A phenylalanine near the end of a helix is the only aromatic residue in a site that also spans strands and loops. The site belongs to the target, a chemokine interleukin-8-like domain-containing protein from Clupeocephala, and the binder was a 123-residue nanobody.

Target sequence: MSLRSVGVELPCRCIETESKRIGRHIERVELIPANSHCEDTEIIATLKKTGQEVCLDPNAPWVKNMINHFIAK

Starting nanobody: QVQLVESGGGLVQAGGSLRLSCAASGRTSSIRIMGWFRQAPGKERESVAAIILGGGITHYADSVKGRFTISRDNSKNTVYLQMNSLKPEDTAVYYCAALTSRTITLDDNEFYWGQGTQVTVSS

Structure prediction before any mutation:
């Protein structure tokens, strides 16, 4: 994931999403609802070991299952 | 500072349908996820369905998949649970819940809860 640092409003924060099933490596996720700058819902995960941010595909079945696991706890 | 009001529960025969509604009020701009939980007598509360606001992304418990549909009305901050092909096993108190945290963690997520609405499915 790449973030722009200039003062220009960004259409979306995510350029590409992670294709690998990395759910067990994720510490937390941020949910950014669709808005005037990005019509897509964005899911940004933070990895346990590195703190790296990775974009997730909201429509991927493993992503949906992971989020439901977090919610159900 | 979010209030949730459920409606639509009641008594229905097996095979029938009900539609639950949950209207959110208060600081609704902070809501990230809305969903439905249920608790039957003698059982732990379980997740039934959830919807991520803004994108319409949904999740369902295996026991209700294909029979229940969660949806929302963006203009009213209201979510619905359409329950079709109801079974006696669906008898429970159904609670609407809203998650306002921007970040969801493995350990600590806080939900706002409605008062619950009774759904009873007779044989």
């Amino acid at each position: 994931m790449s973030l722009r640092s200039v003062g220009v409003e960004l259409p979306c924060r995510c350029i590409e999403t992670e294709s690998k099933r990395i759910g067990r490596h994720i510490e937390r996720v941020e949910l950014i609802p669709a808005n005037s700058h990005c019509e897509d819902t964005e899911i940004i995960a933070t990895l346990k070991k590195t703190g790296q941010e990775v974009c997730l595909d909201p429509n991927a079945p493993w992503v949906k299952n992971m989020i439901n696991h977090f919610i159900a706890k | 500072q979010v209030q949730l009001v459920e409606s639509g529960g009641g008594l229905v025969q097996a095979g029938g349908s009900l539609r639950l509604s949950c209207a959110a009020s208060g600081r609704t701009s902070s809501i990230r996820i809305m969903g439905w939980f249920r608790q039957a007598p003698g059982k732990e509360r379980e997740s039934v369905a959830a919807i991520i606001l803004g994108g319409g992304i949904t999740h369902y418990a295996d026991s209700v998949k294909g029979r229940f549909t969660i949806s929302r009305d963006n203009s009213k901050n209201t979510v619905y649970l359409q329950m079709n092909s109801l079974k006696p096993e669906d008898t429970a108190v159904y609670y609407c819940a809203a998650l306002t945290s921007r970040t969801i963690t493995l350990d600590d997520n806080e939900f706002y809860w409605g008062q619950g609405t009774q759904v009873t499915v007779s044989s």

All structures and outcomes here were computed, so they are plausible predictions that no measurement has checked. Each design made swaps in the incumbent, the best nanobody up to that point, and was compared with it. Numbering is sequential along each chain and follows no antibody scheme.

## Design 1: positions 59 and 104

H to L at position 59 in CDR2 and I to E at position 104 in CDR3 weakened predicted binding. Neither this design nor the starting nanobody docked convincingly, so contacts could not explain the difference.

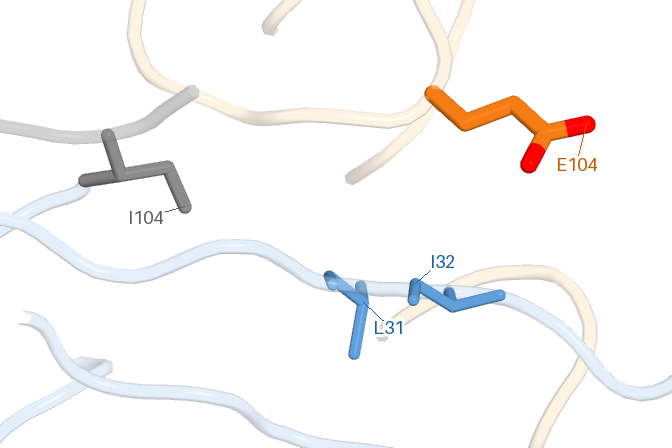
I to E at 104 near target L31 and I32, with the old binder overlaid on the new pose (old side chain gray, new orange, target blue). In every panel, a dashed line is a polar contact in that particular model; only those that persist from model to model count as bonds in the text.

## Design 2: positions 103 and 106

T to L at position 103 and L to A at position 106, both in CDR3, were predicted to be advantageous. A credible complex appeared, with L103 resting against target E30. A106 lay against target F70, and its backbone hydrogen-bonded to target K73 and the main chain of target E27. The smaller side chain may have let the loop reach the target's strand, though neither swap was tested alone. This became the incumbent.

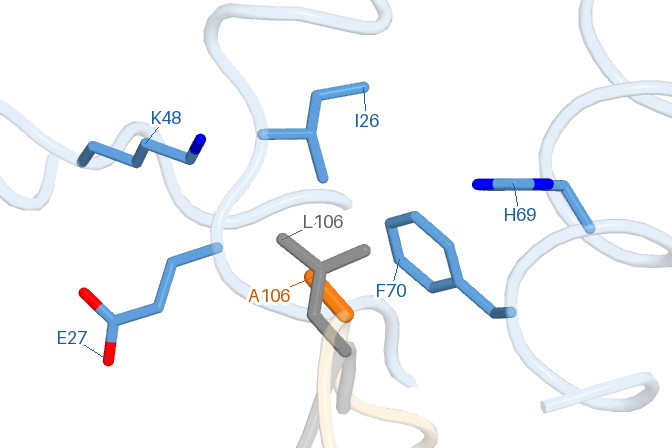
L to A at 106, with target I26, E27, K48 and F70.

## Design 3: positions 104 and 107

With I to N at position 104 and D to K at position 107, computed binding fell sharply. I104 had paired with the backbone of target V29 and nestled among target V29, L31, F70 and I71, while D107 only grazed target F70. No reliable pose remained. A polar amide probably suited that hydrophobic patch poorly, but the charge reversal could also have contributed.

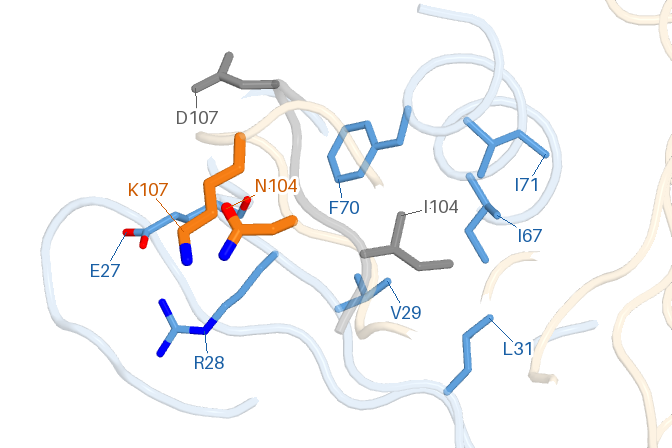
I to N at 104 and D to K at 107, overlaid on the earlier pose near target V29, L31, F70 and I71.

## Design 4: position 104

I to R at position 104 was predicted to be severely damaging. This swap alone left the nanobody without a dependable pose. The likely cause was a long, charged side chain where isoleucine had fitted between the nonpolar faces of the target's strand and helix.

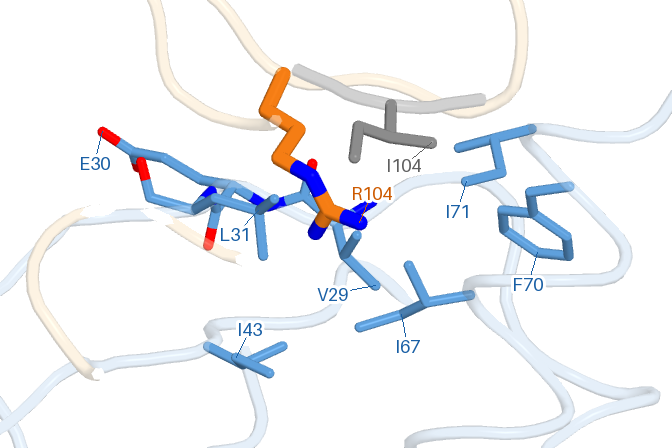
I to R at 104, overlaid on the earlier pose near target V29, L31, F70 and I71.

## Design 5: positions 102 and 105

Predicted binding was weaker after R to S at position 102 and T to V at position 105, both in CDR3. S102 kept the backbone hydrogen bond to target L31 but gave up arginine's packing and salt bridge with target E30. T105 had leaned on target R28, which V105 only brushed. Either loss could have mattered.

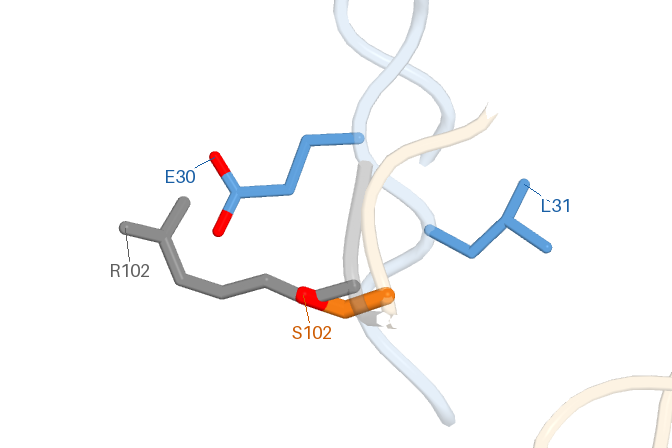
R to S at 102, with target E30 and L31.

## Design 6: positions 33 and 103

I to V at position 33 in CDR1 and L back to T at position 103 raised computed binding. V33 drew away from target L31 and I71, while T103 met target V29 as well as E30. Framework residues F37 and S47 settled against target I71 and A72, respectively, and binder H59 lost its hydrogen bond to target N65. The gain may have come from this reseating, and both swaps were carried forward.

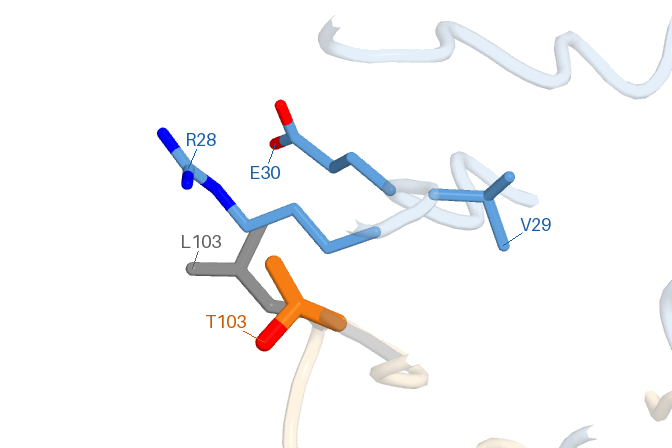
L to T at 103, with target R28, V29 and E30.

## Design 7: position 32

R to F at position 32 in CDR1 was predicted to be tolerated, with no real change. The ring lay against target L31 and P33, where arginine had hardly reached L31, but binder I57 lost contact with target P58. The two effects may have cancelled, and the incumbent stayed.

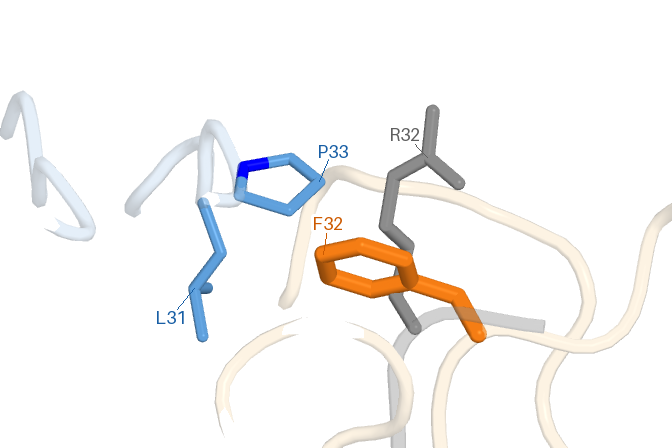
R to F at 32, with target L31 and P33.

## Design 8: position 105

T to R at position 105 made predicted binding stronger. Like threonine, arginine lay along target R28, but it also formed a salt bridge with target E27. That apparently outweighed the nearby positive charge of R28 and some lost contacts with target L31 and P58. This design took over as incumbent.

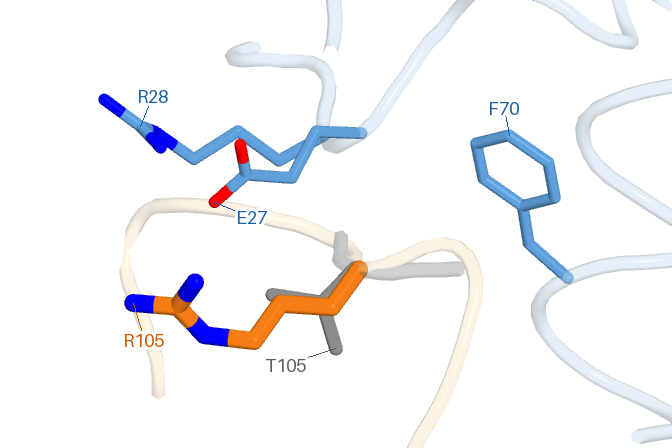
T to R at 105, with target E27, R28 and F70.

## Design 9: positions 103 and 104

T to E at position 103 and I to Q at position 104 sent computed binding far down. T103 had run along target R28, V29 and E30, and I104 had pressed against target F70 and I71. Afterwards the pose was uncertain. A polar residue in the hydrophobic patch was again suspect, as was an acid beside target E30.

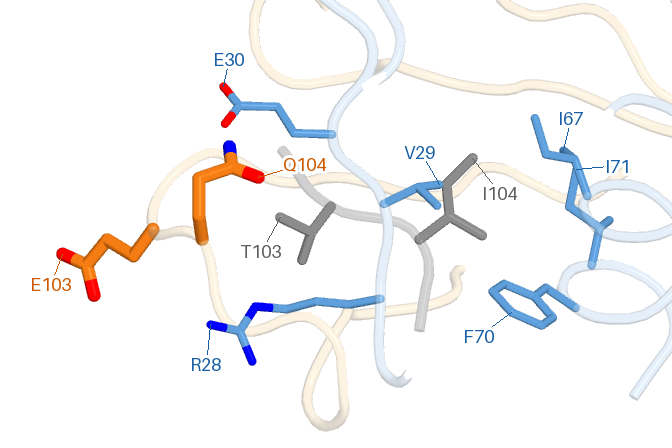
I to Q at 104 and T to E at 103, overlaid on the earlier pose near target V29, E30, F70 and I71.

## Design 10: positions 55 and 106

G to Q at position 55 in CDR2 and A to I at position 106 were predicted to be highly damaging. No convincing complex formed. G55 had skimmed target L31 and T41, and A106 had sat against target E27 and F70. Branching at 106 might have disturbed the backbone pairing with E27, or CDR2 might have needed glycine's flexibility.

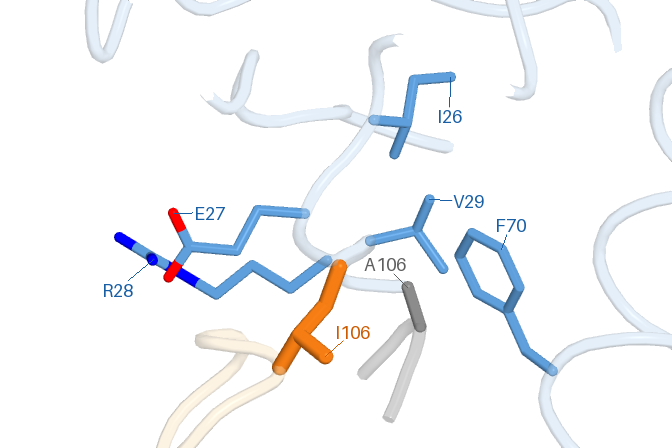
A to I at 106, overlaid on the earlier pose near target I26, E27 and F70.

## Design 11: positions 105 and 111

Predicted binding was much weaker with R to V at position 105 and F to L at position 111 in CDR3. V105 still contacted target R28 but could not bridge to E27, whereas L111 kept phenylalanine's contact with target I71. Other contacts shifted too, but position 105 looked the likelier cause.

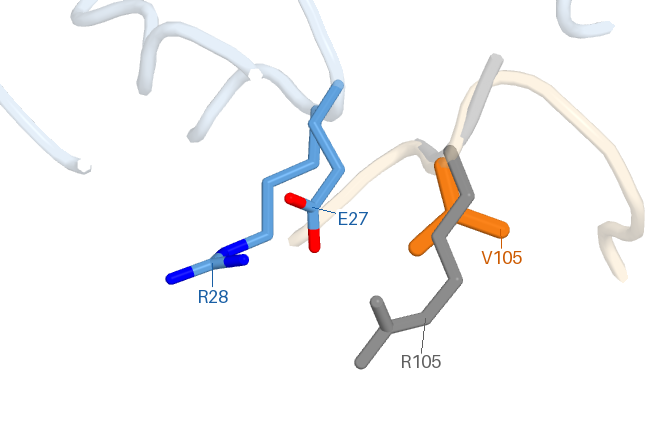
R to V at 105, with target E27 and R28.

## Design 12: positions 57 and 106

I to L at position 57 in CDR2 and A to H at position 106 left computed binding about level. L57 made only glancing contacts. H106 preserved the backbone pairing with target E27 and the contact with F70, added a hydrogen bond to E27, and reached target K48. Position 106 could therefore hold a larger residue, at least a polar one. The incumbent was retained.

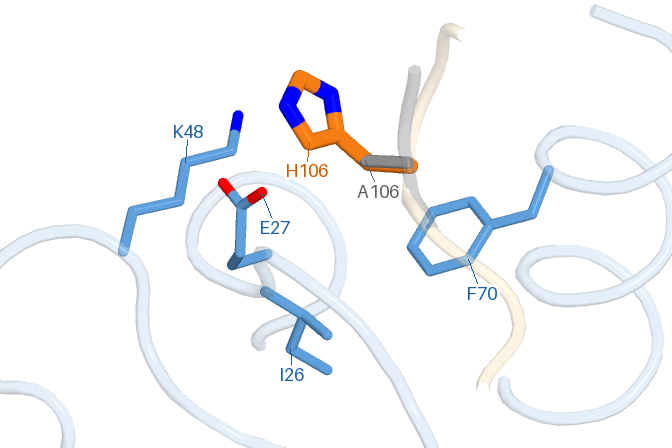
A to H at 106, with target I26, E27, K48 and F70.

## Design 13: position 102

R to S at position 102, this time alone, was predicted to be tolerated. The salt bridge to target E30 went, while a backbone hydrogen bond to target L31 returned. The bridge thus seemed dispensable, which cast suspicion on V105 in design 5, although the backgrounds differed. The swap brought no gain and was dropped.

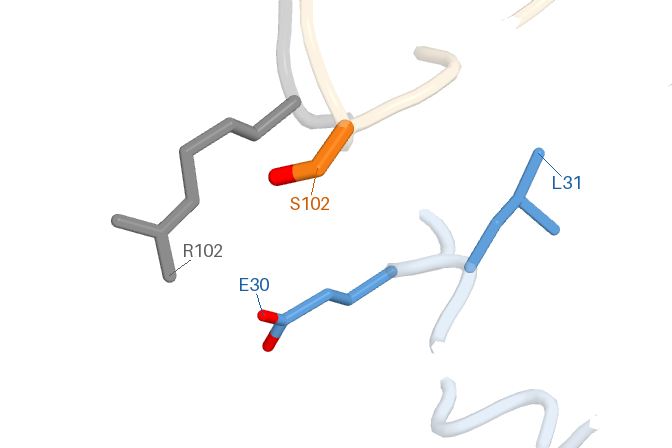
R to S at 102, with target E30 and L31.

## Design 14: positions 104 and 106

After I to Y at position 104 and A to V at position 106, computed binding dropped steeply. Both original residues had paired with the backbone of the target's strand and contacted target F70, and the new design had no trustworthy pose. Tyrosine may have been too bulky for the patch, or valine awkward beside the strand.

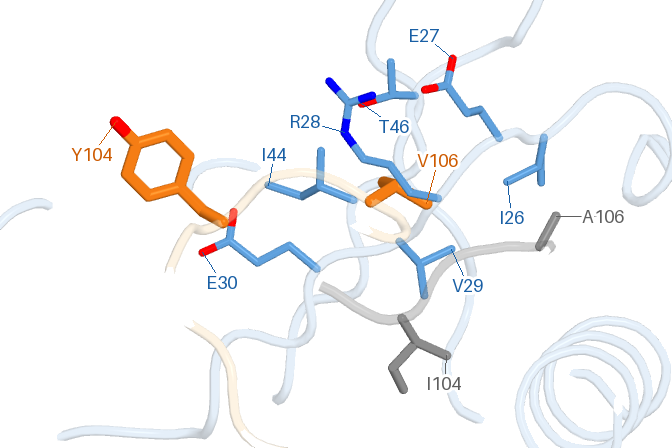
I to Y at 104 and A to V at 106, overlaid on the earlier pose near target E27, R28, V29 and E30.

## Design 15: positions 32 and 111

R to Y at position 32 and F to L at position 111 were predicted to be advantageous. Y32 rested on target P33, a common partner for aromatic rings, where arginine had made no lasting contact. L111 stayed against target I71, now joined by binder V33, and binder S47 replaced H59 in hydrogen bonding to target N68. Neither swap could be credited alone, and both entered the incumbent.

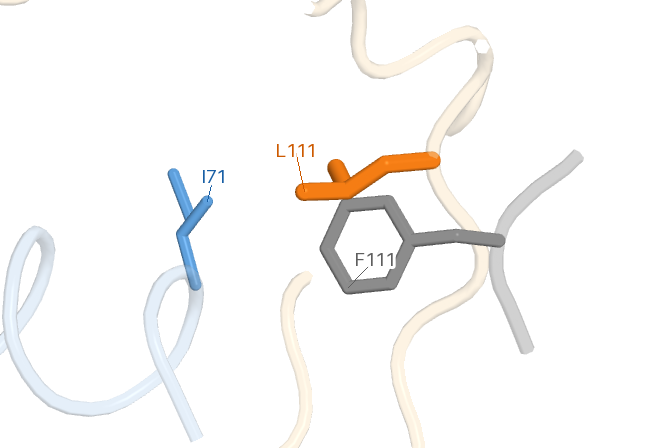
F to L at 111, with target I71.

## Design 16: positions 54 and 57

G to S at position 54 and I to V at position 57, both in CDR2, left predicted binding essentially unchanged. Glycine had been at the fringe, whereas S54 contacted target P33 and hydrogen-bonded to target A34 and T41. V57 kept target P58 and traded T41 for K64. The new bonds may merely have replaced bonds to water, and the incumbent stood.

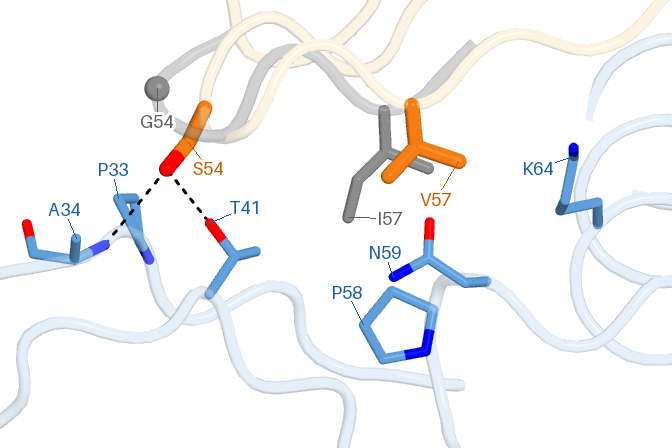
I to V at 57 and G to S at 54, with target P33, A34, T41, P58 and K64.

## Design 17: positions 55 and 106

G to R at position 55 and A to F at position 106 made predicted binding far weaker. G55 had lain just off target T41, and A106 had engaged target E27, F70 and K73. The model now found no secure placement. As in design 10, losing the glycine could not be separated from adding a large hydrophobic residue at 106.

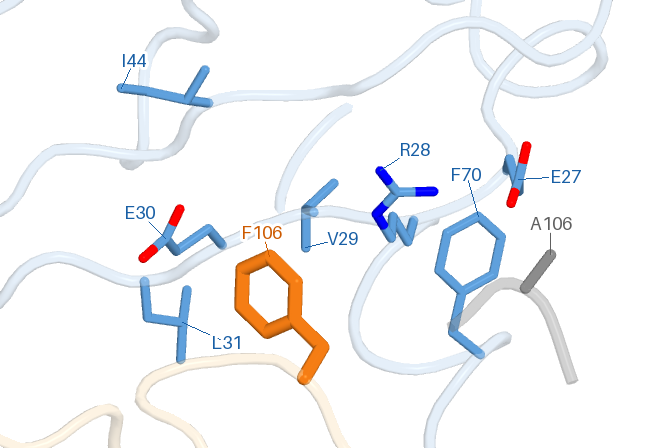
A to F at 106, overlaid on the earlier pose near target E27, R28, V29 and F70.

## Design 18: positions 32 and 102

Y to N at position 32 and R to E at position 102 were predicted to be strongly damaging. N32 scarcely reached target P33. E102 kept the backbone bond to target L31 but put a negative charge beside target E30. Since serine had been tolerated there, repulsion was more plausible than the missing salt bridge, though the lost ring may have shared the blame.

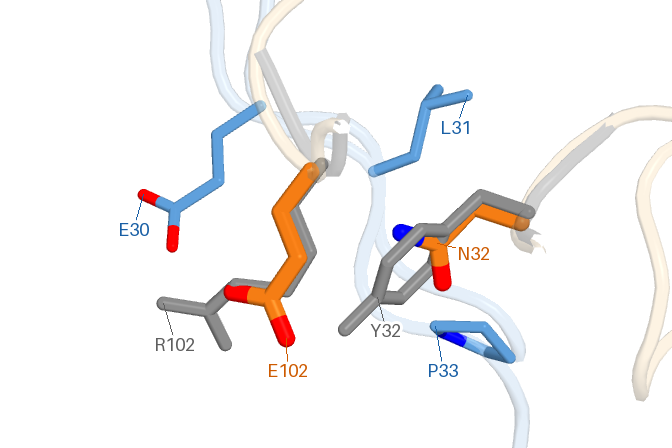
R to E at 102 and Y to N at 32, with target E30, L31 and P33.

## Design 19: positions 103 and 106

Computed binding held steady with T to V at position 103 and A to S at position 106. V103, shaped much like threonine, kept target R28 and added E30. S106 retained the backbone pairing with target E27 and gained another hydrogen bond to its main chain, but lost the one to target K73. These conservative swaps were not adopted.

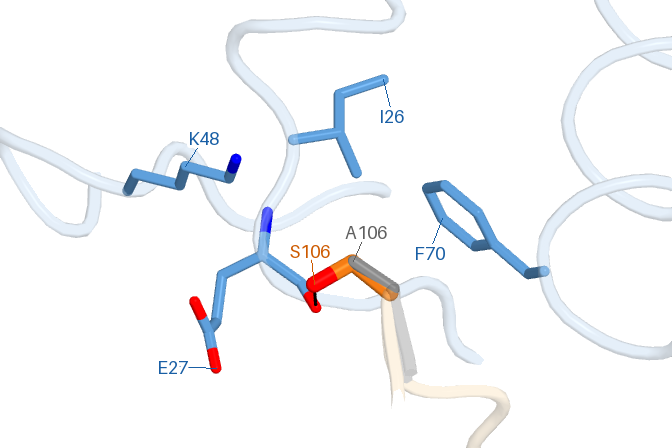
A to S at 106, with target I26, E27, K48 and F70.

## The best design and what the target wanted

Design 15 was the best overall, with a confidently modelled interface and far stronger predicted binding than the start. It carried the new residues Y32, V33, R105, A106 and L111.

Final nanobody: QVQLVESGGGLVQAGGSLRLSCAASGRTSSIYVMGWFRQAPGKERESVAAIILGGGITHYADSVKGRFTISRDNSKNTVYLQMNSLKPEDTAVYYCAALTSRTIRADDNELYWGQGTQVTVSS

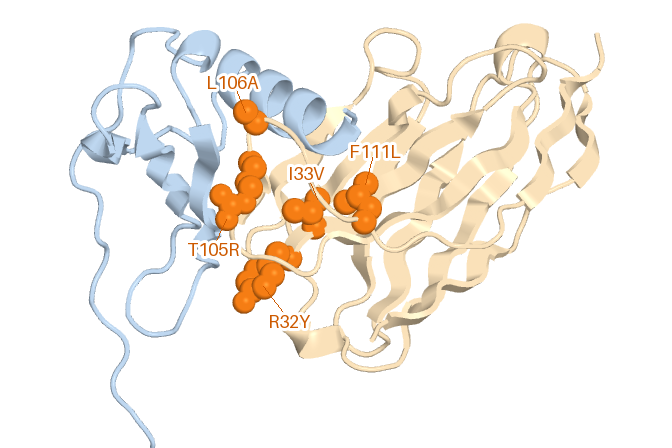
The whole final complex, with the target pale blue, the binder pale orange and side chains that differ from the start as orange spheres.

The predictions favored a CDR3 laid along the target's strand, with the backbones of binder residues 102, 104 and 106 bonded to target L31, V29 and E27, respectively. Binder I104 anchored it among target V29, L31, F70 and I71. Position 106 accepted alanine, serine or histidine, and 103 accepted threonine or valine. Arginine was preferred at 105, although its salt bridge to target E27 was absent from the final model, and arginine or serine served at 102.

Around that core, the models favored a tyrosine at 32 against target P33, in combination with L111, which joined binder V33 against target I71. Binder F37, S47, T58 and H59 lined the target's helix, and positions 54 and 57 tolerated modest changes.

The clearest thing to avoid was replacing I104, since every polar, charged or aromatic substitute came with weaker predicted binding, though only arginine was tested alone. On evidence from paired swaps, the predictions also disfavored acids at 102 or 103 near target E30, valine at 105, hydrophobic residues larger than alanine at 106, and long side chains in place of binder G55.